# Editing an antibody Fv against an MqsR family toxin

The target is a type II toxin-antitoxin system MqsR family toxin from Shewanella: MVTSKRKPTYNLTSIQKALKTVKTLKMTFSARRDATDLGFDDQDVISAIQSIQAKDFYKTMPSIDPSYPYQDVYKFMYKELYIYIKFQDINGSFVVSFKEV

The starting Fv, numbered sequentially along each chain, is: VH: EVQLVESGGGLVQPGGSLRLSCVASGFTFSSDSMNWVRQAPGKGLEWLSYINRDGSFTYYADSVKGRFTISRDNAKNSMYLQMNSLRAEDTAVYYCVRDRRRIIGGSIIILSISWGQGTLVTVSS VL: DIVMTQSPLSLPVTPGEPASISCRSSQSVESFGDNYLDWYLQKPGQSPQLLIYLASNRFSGVPDRFSGSGSGTDFTLKISRVEAEDVGVYYCMQDLYGPTFGQGTRLEIK

Folding the sequences together gives this model.
Amino acid sequence: MVTSKRKPTYNLTSIQKALKTVKTLKMTFSARRDATDLGFDDQDVISAIQSIQAKDFYKTMPSIDPSYPYQDVYKFMYKELYIYIKFQDINGSFVVSFKEV
Amino acid sequence: EVQLVESGGGLVQPGGSLRLSCVASGFTFSSDSMNWVRQAPGKGLEWLSYINRDGSFTYYADSVKGRFTISRDNAKNSMYLQMNSLRAEDTAVYYCVRDRRRIIGGSIIILSISWGQGTLVTVSS
Amino acid sequence: DIVMTQSPLSLPVTPGEPASISCRSSQSVESFGDNYLDWYLQKPGQSPQLLIYLASNRFSGVPDRFSGSGSGTDFTLKISRVEAEDVGVYYCMQDLYGPTFGQGTRLEIK
Repeated sequence: MVTSKRKPTYNLTSIQKALKTVKTLKMTFSARRDATDLGFDDQDVISAIQSIQAKDFYKTMPSIDPSYPYQDVYKFMYKELYIYIKFQDINGSFVVSFKEV
Repeated sequence: EVQLVESGGGLVQPGGSLRLSCVASGFTFSSDSMNWVRQAPGKGLEWLSYINRDGSFTYYADSVKGRFTISRDNAKNSMYLQMNSLRAEDTAVYYCVRDRRRIIGGSIIILSISWGQGTLVTVSS
Repeated sequence: DIVMTQSPLSLPVTPGEPASISCRSSQSVESFGDNYLDWYLQKPGQSPQLLIYLASNRFSGVPDRFSGSGSGTDFTLKISRVEAEDVGVYYCMQDLYGPTFGQGTRLEIK
């Protein structure tokens, strides 16, 4: 059974420090493709991530495969888009998923 | 009618270079992502490279990274593949592929996918 | 790198009977609730055509005898009743990571 949690799994400030530049941005191929469908280049993604505040936290979700880490979900307004962003720590690297709500 | 026409294939020696072109018509080329895929004679498909609509993001398979460069010229409705340091294993039919997808109601939907007819590249002494 | 393994590699089928093709990935192709697994058919002498995307979504114009299922690492394409026009090579492809095709399954009428 998949359950969500009320507290983030990951420290937001740590995520923002880790994903400060385009060189450190780790996105799957599909995630980067989805961001470009919203008109976001890598710098736009970085800027959006840096704008997230603790109050934007929405929920923590387990992965469908329970061997994978929990996912933290944030919802926030950025450049007139309502963004649904997910973070997951995979082997010491944060992976980002980007969608419009 | 959507059309994708590849050209620029031919015979080239190992270590040589070749530039493939893909000319698009029948859709708004500048709004769509494009790909190169190849198929060696009698073999399966191998994806090679991706370019987003304005060319700001490119991605390469490990087998060609550092040797091949994808680019596009939206004013000419064209995509290119510059192939350097060619090897015998690069012998294949090369396809350009259009992929148009959208996120609708939070779901990913593929609206269109189009393949050209391919252009043959032969790398041989 | 991720490896996509199809079985069987050759699939002779009597017309009108069902067919089933398996695809297994060396690591999960599931991300944030979506399974990034597509199925293509390459008919003889033709460019490939998309059948199924995101594991189970039938692409526009594809007959409803084609269906896809599975999640994570194990995926299946089913044809409920094979027709002569279904002859060709079937490929699974993942695109969560750099896109990668399976080696192909050749479907033939026997």

All structures and binding effects described here are predicted by computation, and none is measured.

## Heavy-chain Y50I/R101W

Once Y50I/R101W is in the sequence, predicted affinity is much lower. In the starting design, heavy-chain Tyr50 in CDR-H2 rests against the target's helical Phe29 and Arg33, and Arg101 in CDR-H3 lies against Arg33 despite their shared charge. The mutant cannot be placed reliably, so contacts cannot show which edit is responsible. The starting design remains the running best.

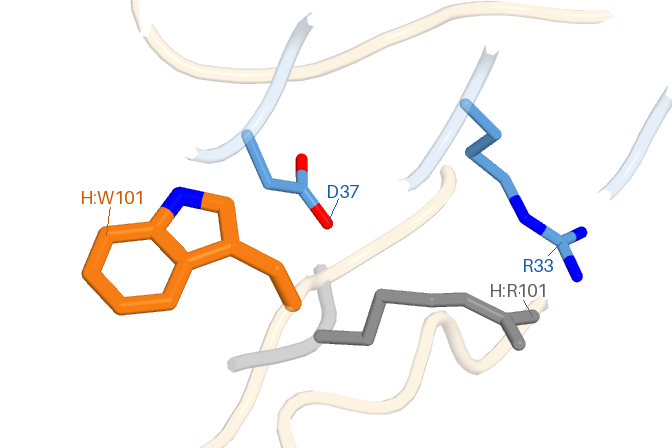
Heavy-chain R101W is laid onto the earlier pose near target Arg33 and Asp37, with the old side chain gray, the new one orange and target residues blue. Here and below, any dashes link polar atoms that lie close in one sampled model; only those that persist from model to model count as bonds in the text.

## Light-chain F32Q/D95S

Carrying F32Q/D95S, the modelled complex appears less stable than the running best. In CDR-L1, light-chain Phe32 contacts target Gln71, Lys86 and Ser97, whereas glutamine meets Tyr84 and Lys99. In CDR-L3, Asp95 lies against target Phe29 and forms a salt bridge with Arg33, but serine only grazes them. Either change could account for the loss, and neither is kept.

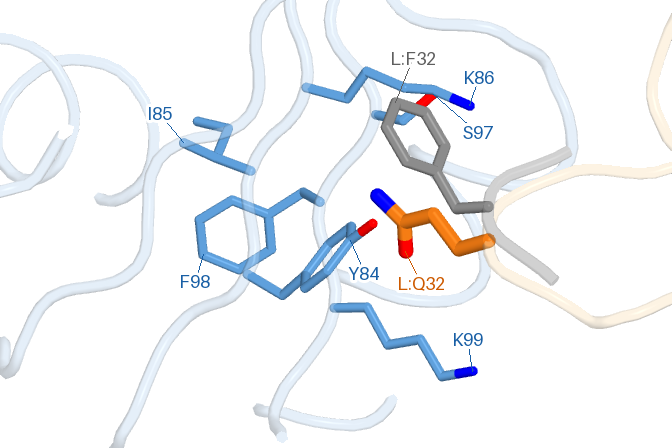
Light-chain F32Q is shown near target Tyr84, Lys86 and Lys99, with the old binder laid onto the new pose.

## Light-chain F32L/L96H

Judged against the running best, the F32L/L96H mutant's predicted hold on the target is firmer. Light-chain Leu32 keeps Phe32's contacts with target Lys86 and Ser97, gives up Gln71, and reaches Val73, Tyr84 and Lys99, hydrogen-bonding to the last through its backbone. Neighbouring Ser31 gains a hydrogen bond to target Ser97.

Light-chain His96 preserves Leu96's contact with target Thr28 and its backbone hydrogen bonds to Phe29 and Ser30, while its polar ring allows a further bond to Ser30. Both sites plausibly contribute, and both edits are carried forward.

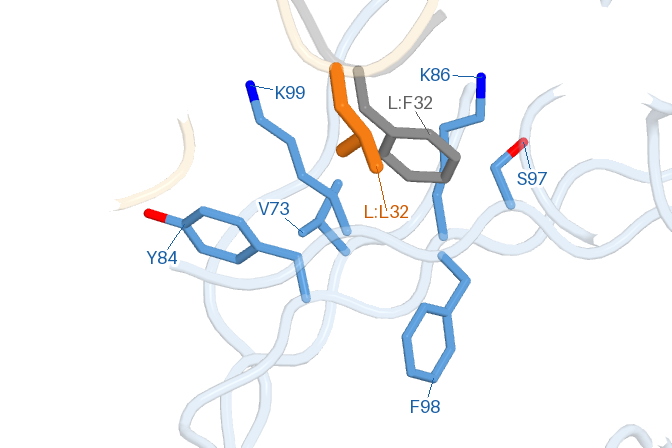
Light-chain F32L is shown near target Val73, Tyr84 and Lys99, with the old binder laid onto the new pose.

## Heavy-chain R101W/G106Y

With R101W/G106Y, the binder is expected to bind the target far more loosely. Heavy-chain Trp101 scarcely reaches target Arg33, and Arg100 now sits near that residue, so a like-charge pairing persists. Tyr106 meets target Val101, which glycine only brushed, but heavy-chain Ile103 loses target Asp34. The added bulk may displace CDR-H3, and the pair is dropped.

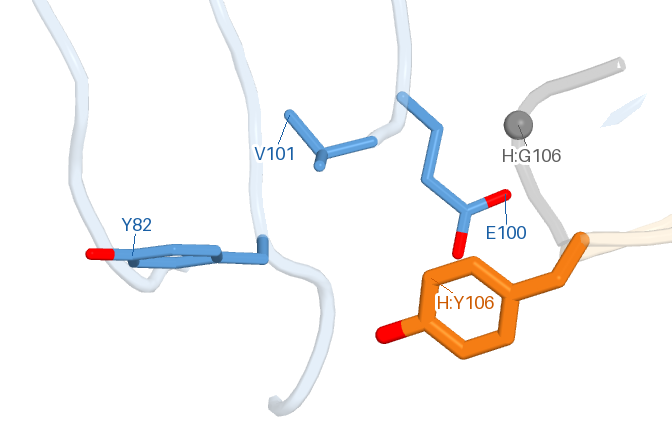
Heavy-chain G106Y is shown near target Tyr82, Glu100 and Val101, with the old binder laid onto the new pose.

## Light-chain S31D/Y97W

Once S31D/Y97W is introduced, computed affinity is higher. Light-chain Ser31 hydrogen-bonds to Lys86 and Ser97 on the target's strands; aspartate keeps the Ser97 bond and pairs with Lys86 in a salt bridge. In CDR-L3, Tyr97 hardly meets the target, whereas the larger tryptophan lies against the loop residues Thr28 and Ile90. Charge pairing and added burial are both likely benefits, and the mutant becomes the running best.

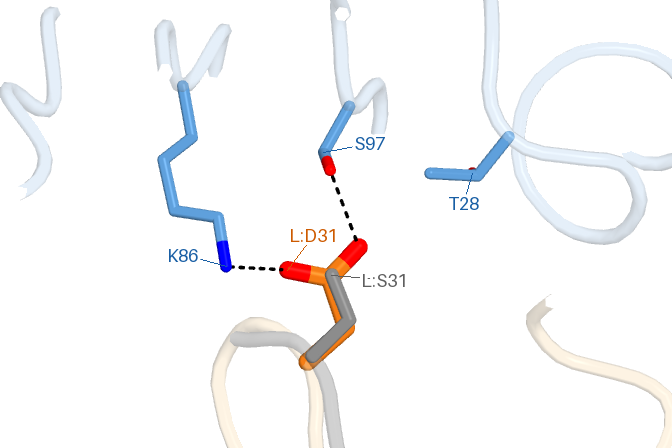
Light-chain S31D is shown with target Thr28, Lys86 and Ser97.

## Heavy-chain Y50T and light-chain L32M

Carrying Y50T/L32M, the predicted complex appears much less stable than the running best. Heavy-chain Thr50 still touches target Phe29 but no longer reaches Arg33. Light-chain Met32 retains target Tyr84 and Lys99 while losing Val73, Lys86 and the backbone hydrogen bond. Contact thins on both helix and strands, so the cost cannot be assigned to one edit. Neither is retained.

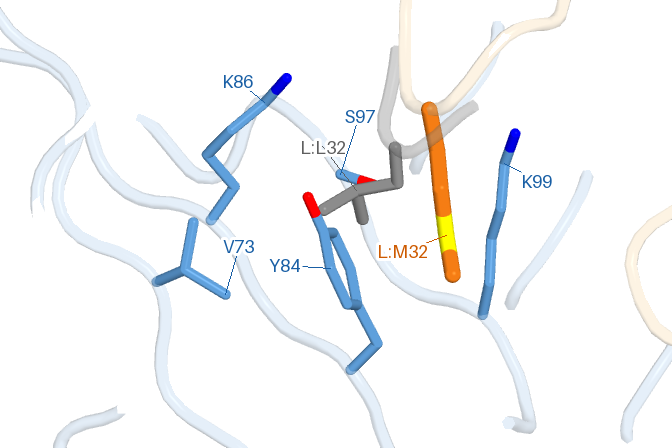
Light-chain L32M is shown with target Val73, Tyr84, Lys86 and Lys99.

## Heavy-chain R53N and light-chain W97Y

Against the running best, the R53N/W97Y mutant's modelled grip is looser. Heavy-chain Arg53 hydrogen-bonds to the backbone of target Asp37, while the shorter asparagine finds no lasting partner. Restoring light-chain Tyr97 gives up target Thr28 and Ile90. This is consistent with a useful role for tryptophan, although the reversion is not tested alone. Arg53 and Trp97 stay.

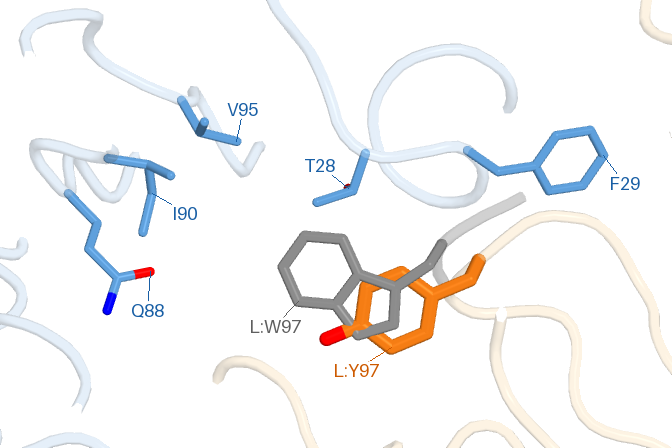
Light-chain W97Y is shown with target Thr28, Phe29 and Ile90.

## Light-chain S28H/Y36M

With S28H/Y36M in CDR-L1, the binder is predicted to bind more loosely. Light-chain Ser28 contacts target Ile64, whereas histidine only skims the area around Tyr68. Tyr36 rests on target Ser30 and hydrogen-bonds to target Asp34; methionine lacks the hydroxyl and keeps little contact. Light-chain Asp31 also loses its salt bridge to target Lys86. These losses apparently outweigh new contacts elsewhere, and the edits are discarded.

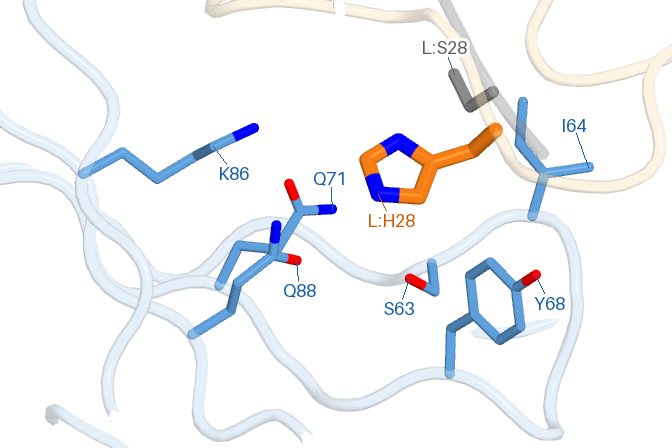
Light-chain S28H is shown with target Ile64, Tyr68, Gln71 and Lys86.

## Heavy-chain G106S/I108F

Once G106S/I108F is in CDR-H3, predicted affinity is essentially unchanged. Heavy-chain Ser106 gains a backbone hydrogen bond to target Lys99, but light-chain Leu32 loses its own, and heavy-chain Arg53 releases target Asp37. Heavy-chain position 108 remains peripheral, brushing target Asp34 as isoleucine and Arg33 as phenylalanine. Gains and losses seem to cancel, and the running best stands.

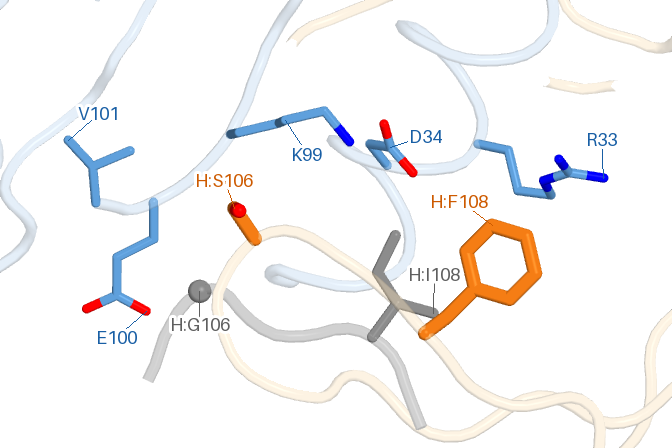
Heavy-chain G106S/I108F is shown with target Arg33, Asp34 and Lys99.

## Heavy-chain Y50D/G106W

Carrying Y50D/G106W, the computed complex appears far less stable than the running best. No dependable structure emerges, so any explanation rests on chemistry alone. Heavy-chain Asp50 puts a charge where a ring met target Phe29 and Arg33, and Trp106 may crowd a site where glycine just reached Lys99 to Val101. Neither edit is carried forward.

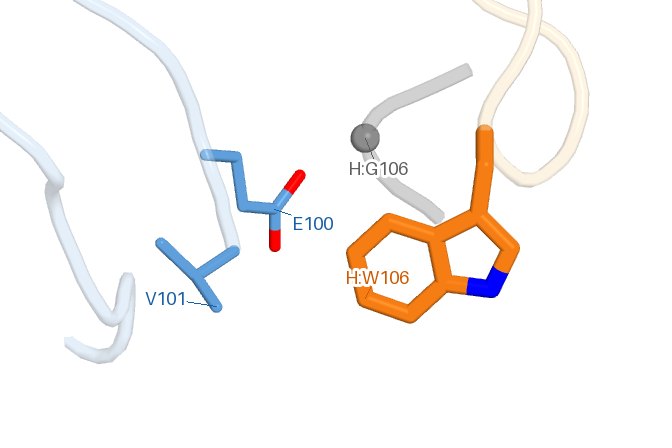
Heavy-chain G106W is shown with target Glu100 and Val101.

## Heavy-chain Y59L and light-chain D95M

Relative to the running best, the Y59L/D95M mutant's predicted hold is neither firmer nor looser. Heavy-chain Leu59 and light-chain Met95 both preserve contact with target Phe29. The Asp95 salt bridge to target Arg33 disappears, but heavy-chain Asp99 takes it over, and Arg101 pairs with target Asp34 and Asp37. This compensation, together with the retained Phe29 contact, may distinguish it from the mutant containing D95S. The edits are not adopted.

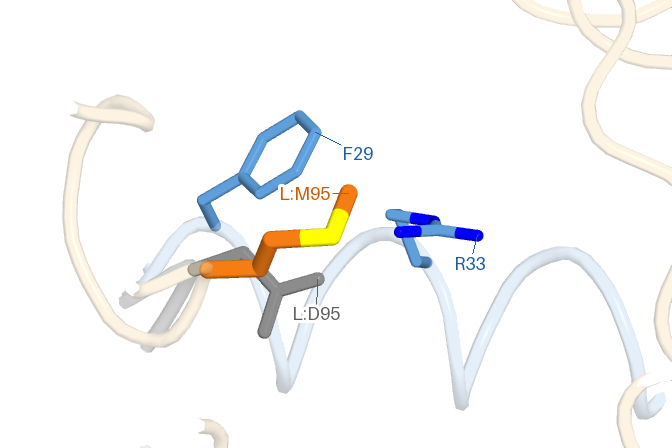
Light-chain D95M is shown with target Phe29 and Arg33.

## Light-chain E30M/D31P

With E30M/D31P, the binder is expected to bind much more loosely. Light-chain Met30 reaches target Lys86, where Glu30 had no consistent partner. Pro31, however, exchanges aspartate's salt bridge to Lys86 and hydrogen bond to Ser97 for a contact with Gln71. Proline also constrains the backbone and may reshape CDR-L1, as Ser28 loses target Ile64 and Leu32 loses Val73. The running best is unchanged.

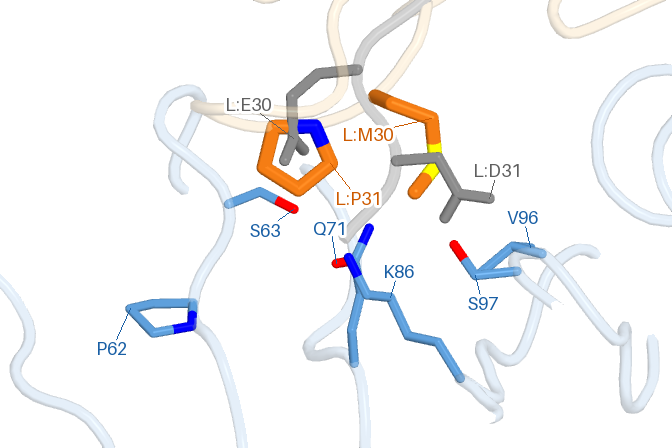
Light-chain E30M/D31P is shown near target Gln71, Lys86 and Ser97, with the old binder laid onto the new pose.

## Heavy-chain Y50M and light-chain G33E

Once Y50M/G33E is present, modelled affinity is much lower. Heavy-chain Met50 keeps target Phe29 but loses Arg33, suggesting that a flexible chain cannot substitute for the ring. Light-chain Gly33 lies at the edge of target Lys99, yet glutamate forms no stable pairing with it, and neighbouring Leu32 loses target Val73. Both edits are set aside.

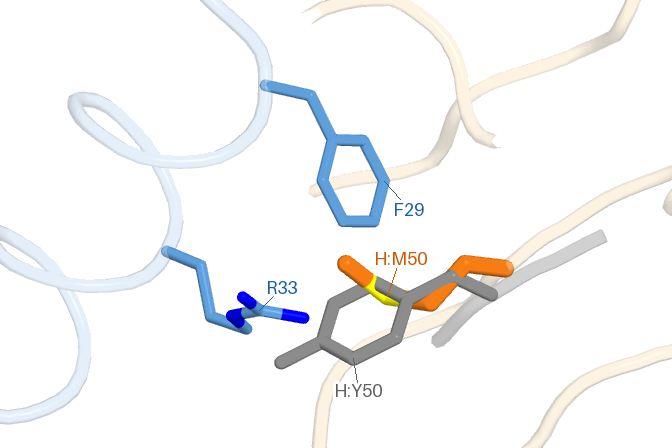
Heavy-chain Y50M is shown with target Phe29 and Arg33.

## Heavy-chain Y50T and light-chain L32I

Carrying Y50T/L32I, the predicted complex appears much less stable than the running best. Heavy-chain Thr50 again misses target Arg33. Light-chain Ile32, like methionine, keeps target Tyr84 and Lys99 but loses Val73, Lys86 and the backbone hydrogen bond. Because both mutants share Y50T, they say little about position 32 itself. This pair is also dropped.

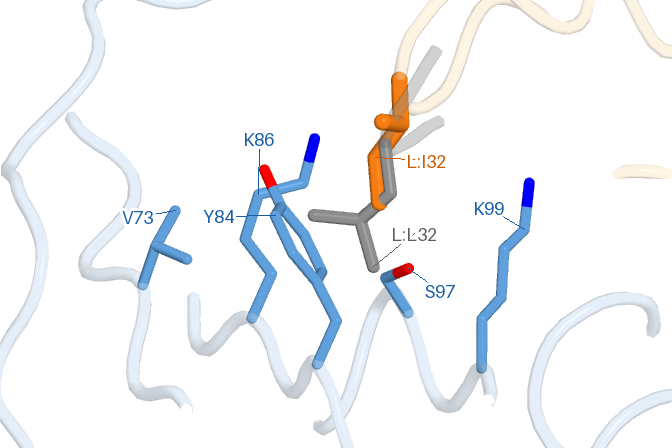
Light-chain L32I is shown with target Val73, Tyr84, Lys86 and Lys99.

## Heavy-chain N52Y and light-chain L32R

Judged against the running best, the N52Y/L32R mutant's predicted hold is firmer. Heavy-chain Asn52 only approaches target Thr36, whereas tyrosine lies along Thr36 and Asp37 and hydrogen-bonds to the latter.

Light-chain Arg32 gives up Leu32's contacts with target Val73 and Lys86 and its bond to Lys99, but keeps its stem against Tyr84 and Lys99 and hydrogen-bonds to the Glu100 backbone. Light-chain Asp31 and Tyr36 now engage target Lys99, by salt bridge and hydrogen bond respectively. The new interactions apparently outweigh the losses, and both edits are kept.

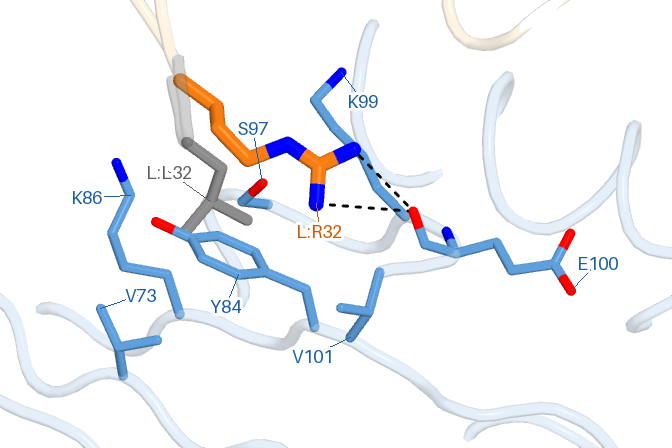
Light-chain L32R is shown with target Tyr84, Lys99 and Glu100.

## The resulting design

The overall best carries heavy-chain N52Y and light-chain S31D/F32R/L96H/Y97W. Its interface is modelled with confidence, and its predicted binding is far stronger than that of the start.

Its sequence is: VH: EVQLVESGGGLVQPGGSLRLSCVASGFTFSSDSMNWVRQAPGKGLEWLSYIYRDGSFTYYADSVKGRFTISRDNAKNSMYLQMNSLRAEDTAVYYCVRDRRRIIGGSIIILSISWGQGTLVTVSS VL: DIVMTQSPLSLPVTPGEPASISCRSSQSVEDRGDNYLDWYLQKPGQSPQLLIYLASNRFSGVPDRFSGSGSGTDFTLKISRVEAEDVGVYYCMQDHWGPTFGQGTRLEIK

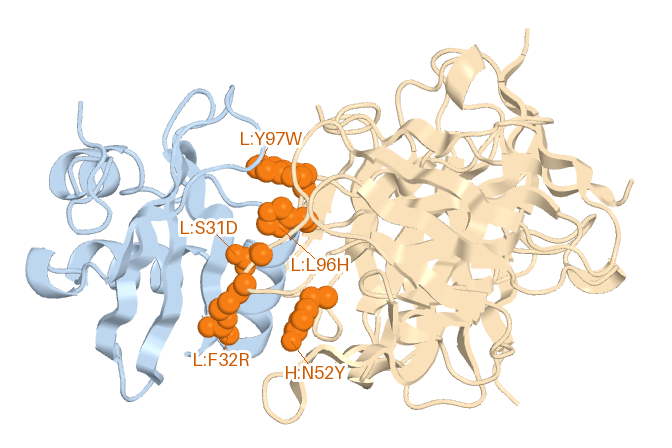
The final complex is shown with the target pale blue, the binder pale orange and side chains differing from the start as orange spheres.

## What the target wants from a binder

Since every mutant combines edits, individual preferences are inferred. On the target helix, the predictions favor aromatic cover of Phe29 and Arg33 by heavy-chain Tyr50 and Phe57, with Tyr52 extending it to Thr36 and Asp37. They also favor an acidic partner for Arg33, here light-chain Asp95. Near target Thr28 and Ser30, light-chain position 96 suits a polar ring that preserves the backbone hydrogen bonds, and position 97 a large ring that reaches Ile90.

On the strands, the predictions favor light-chain Asp31 facing target Lys86 and Lys99, supported by the Tyr36 hydroxyl. Light-chain position 32 accepts leucine or arginine, each combining contact along target Tyr84 and Lys99 with a hydrogen bond.

The changes to avoid are those that accompany weaker predicted binding: above all replacing heavy-chain Tyr50, but also tryptophan at heavy-chain 101, large rings at heavy-chain 106, proline at light-chain 31, and small residues at light-chain 95 that leave Phe29 and Arg33 without a partner there.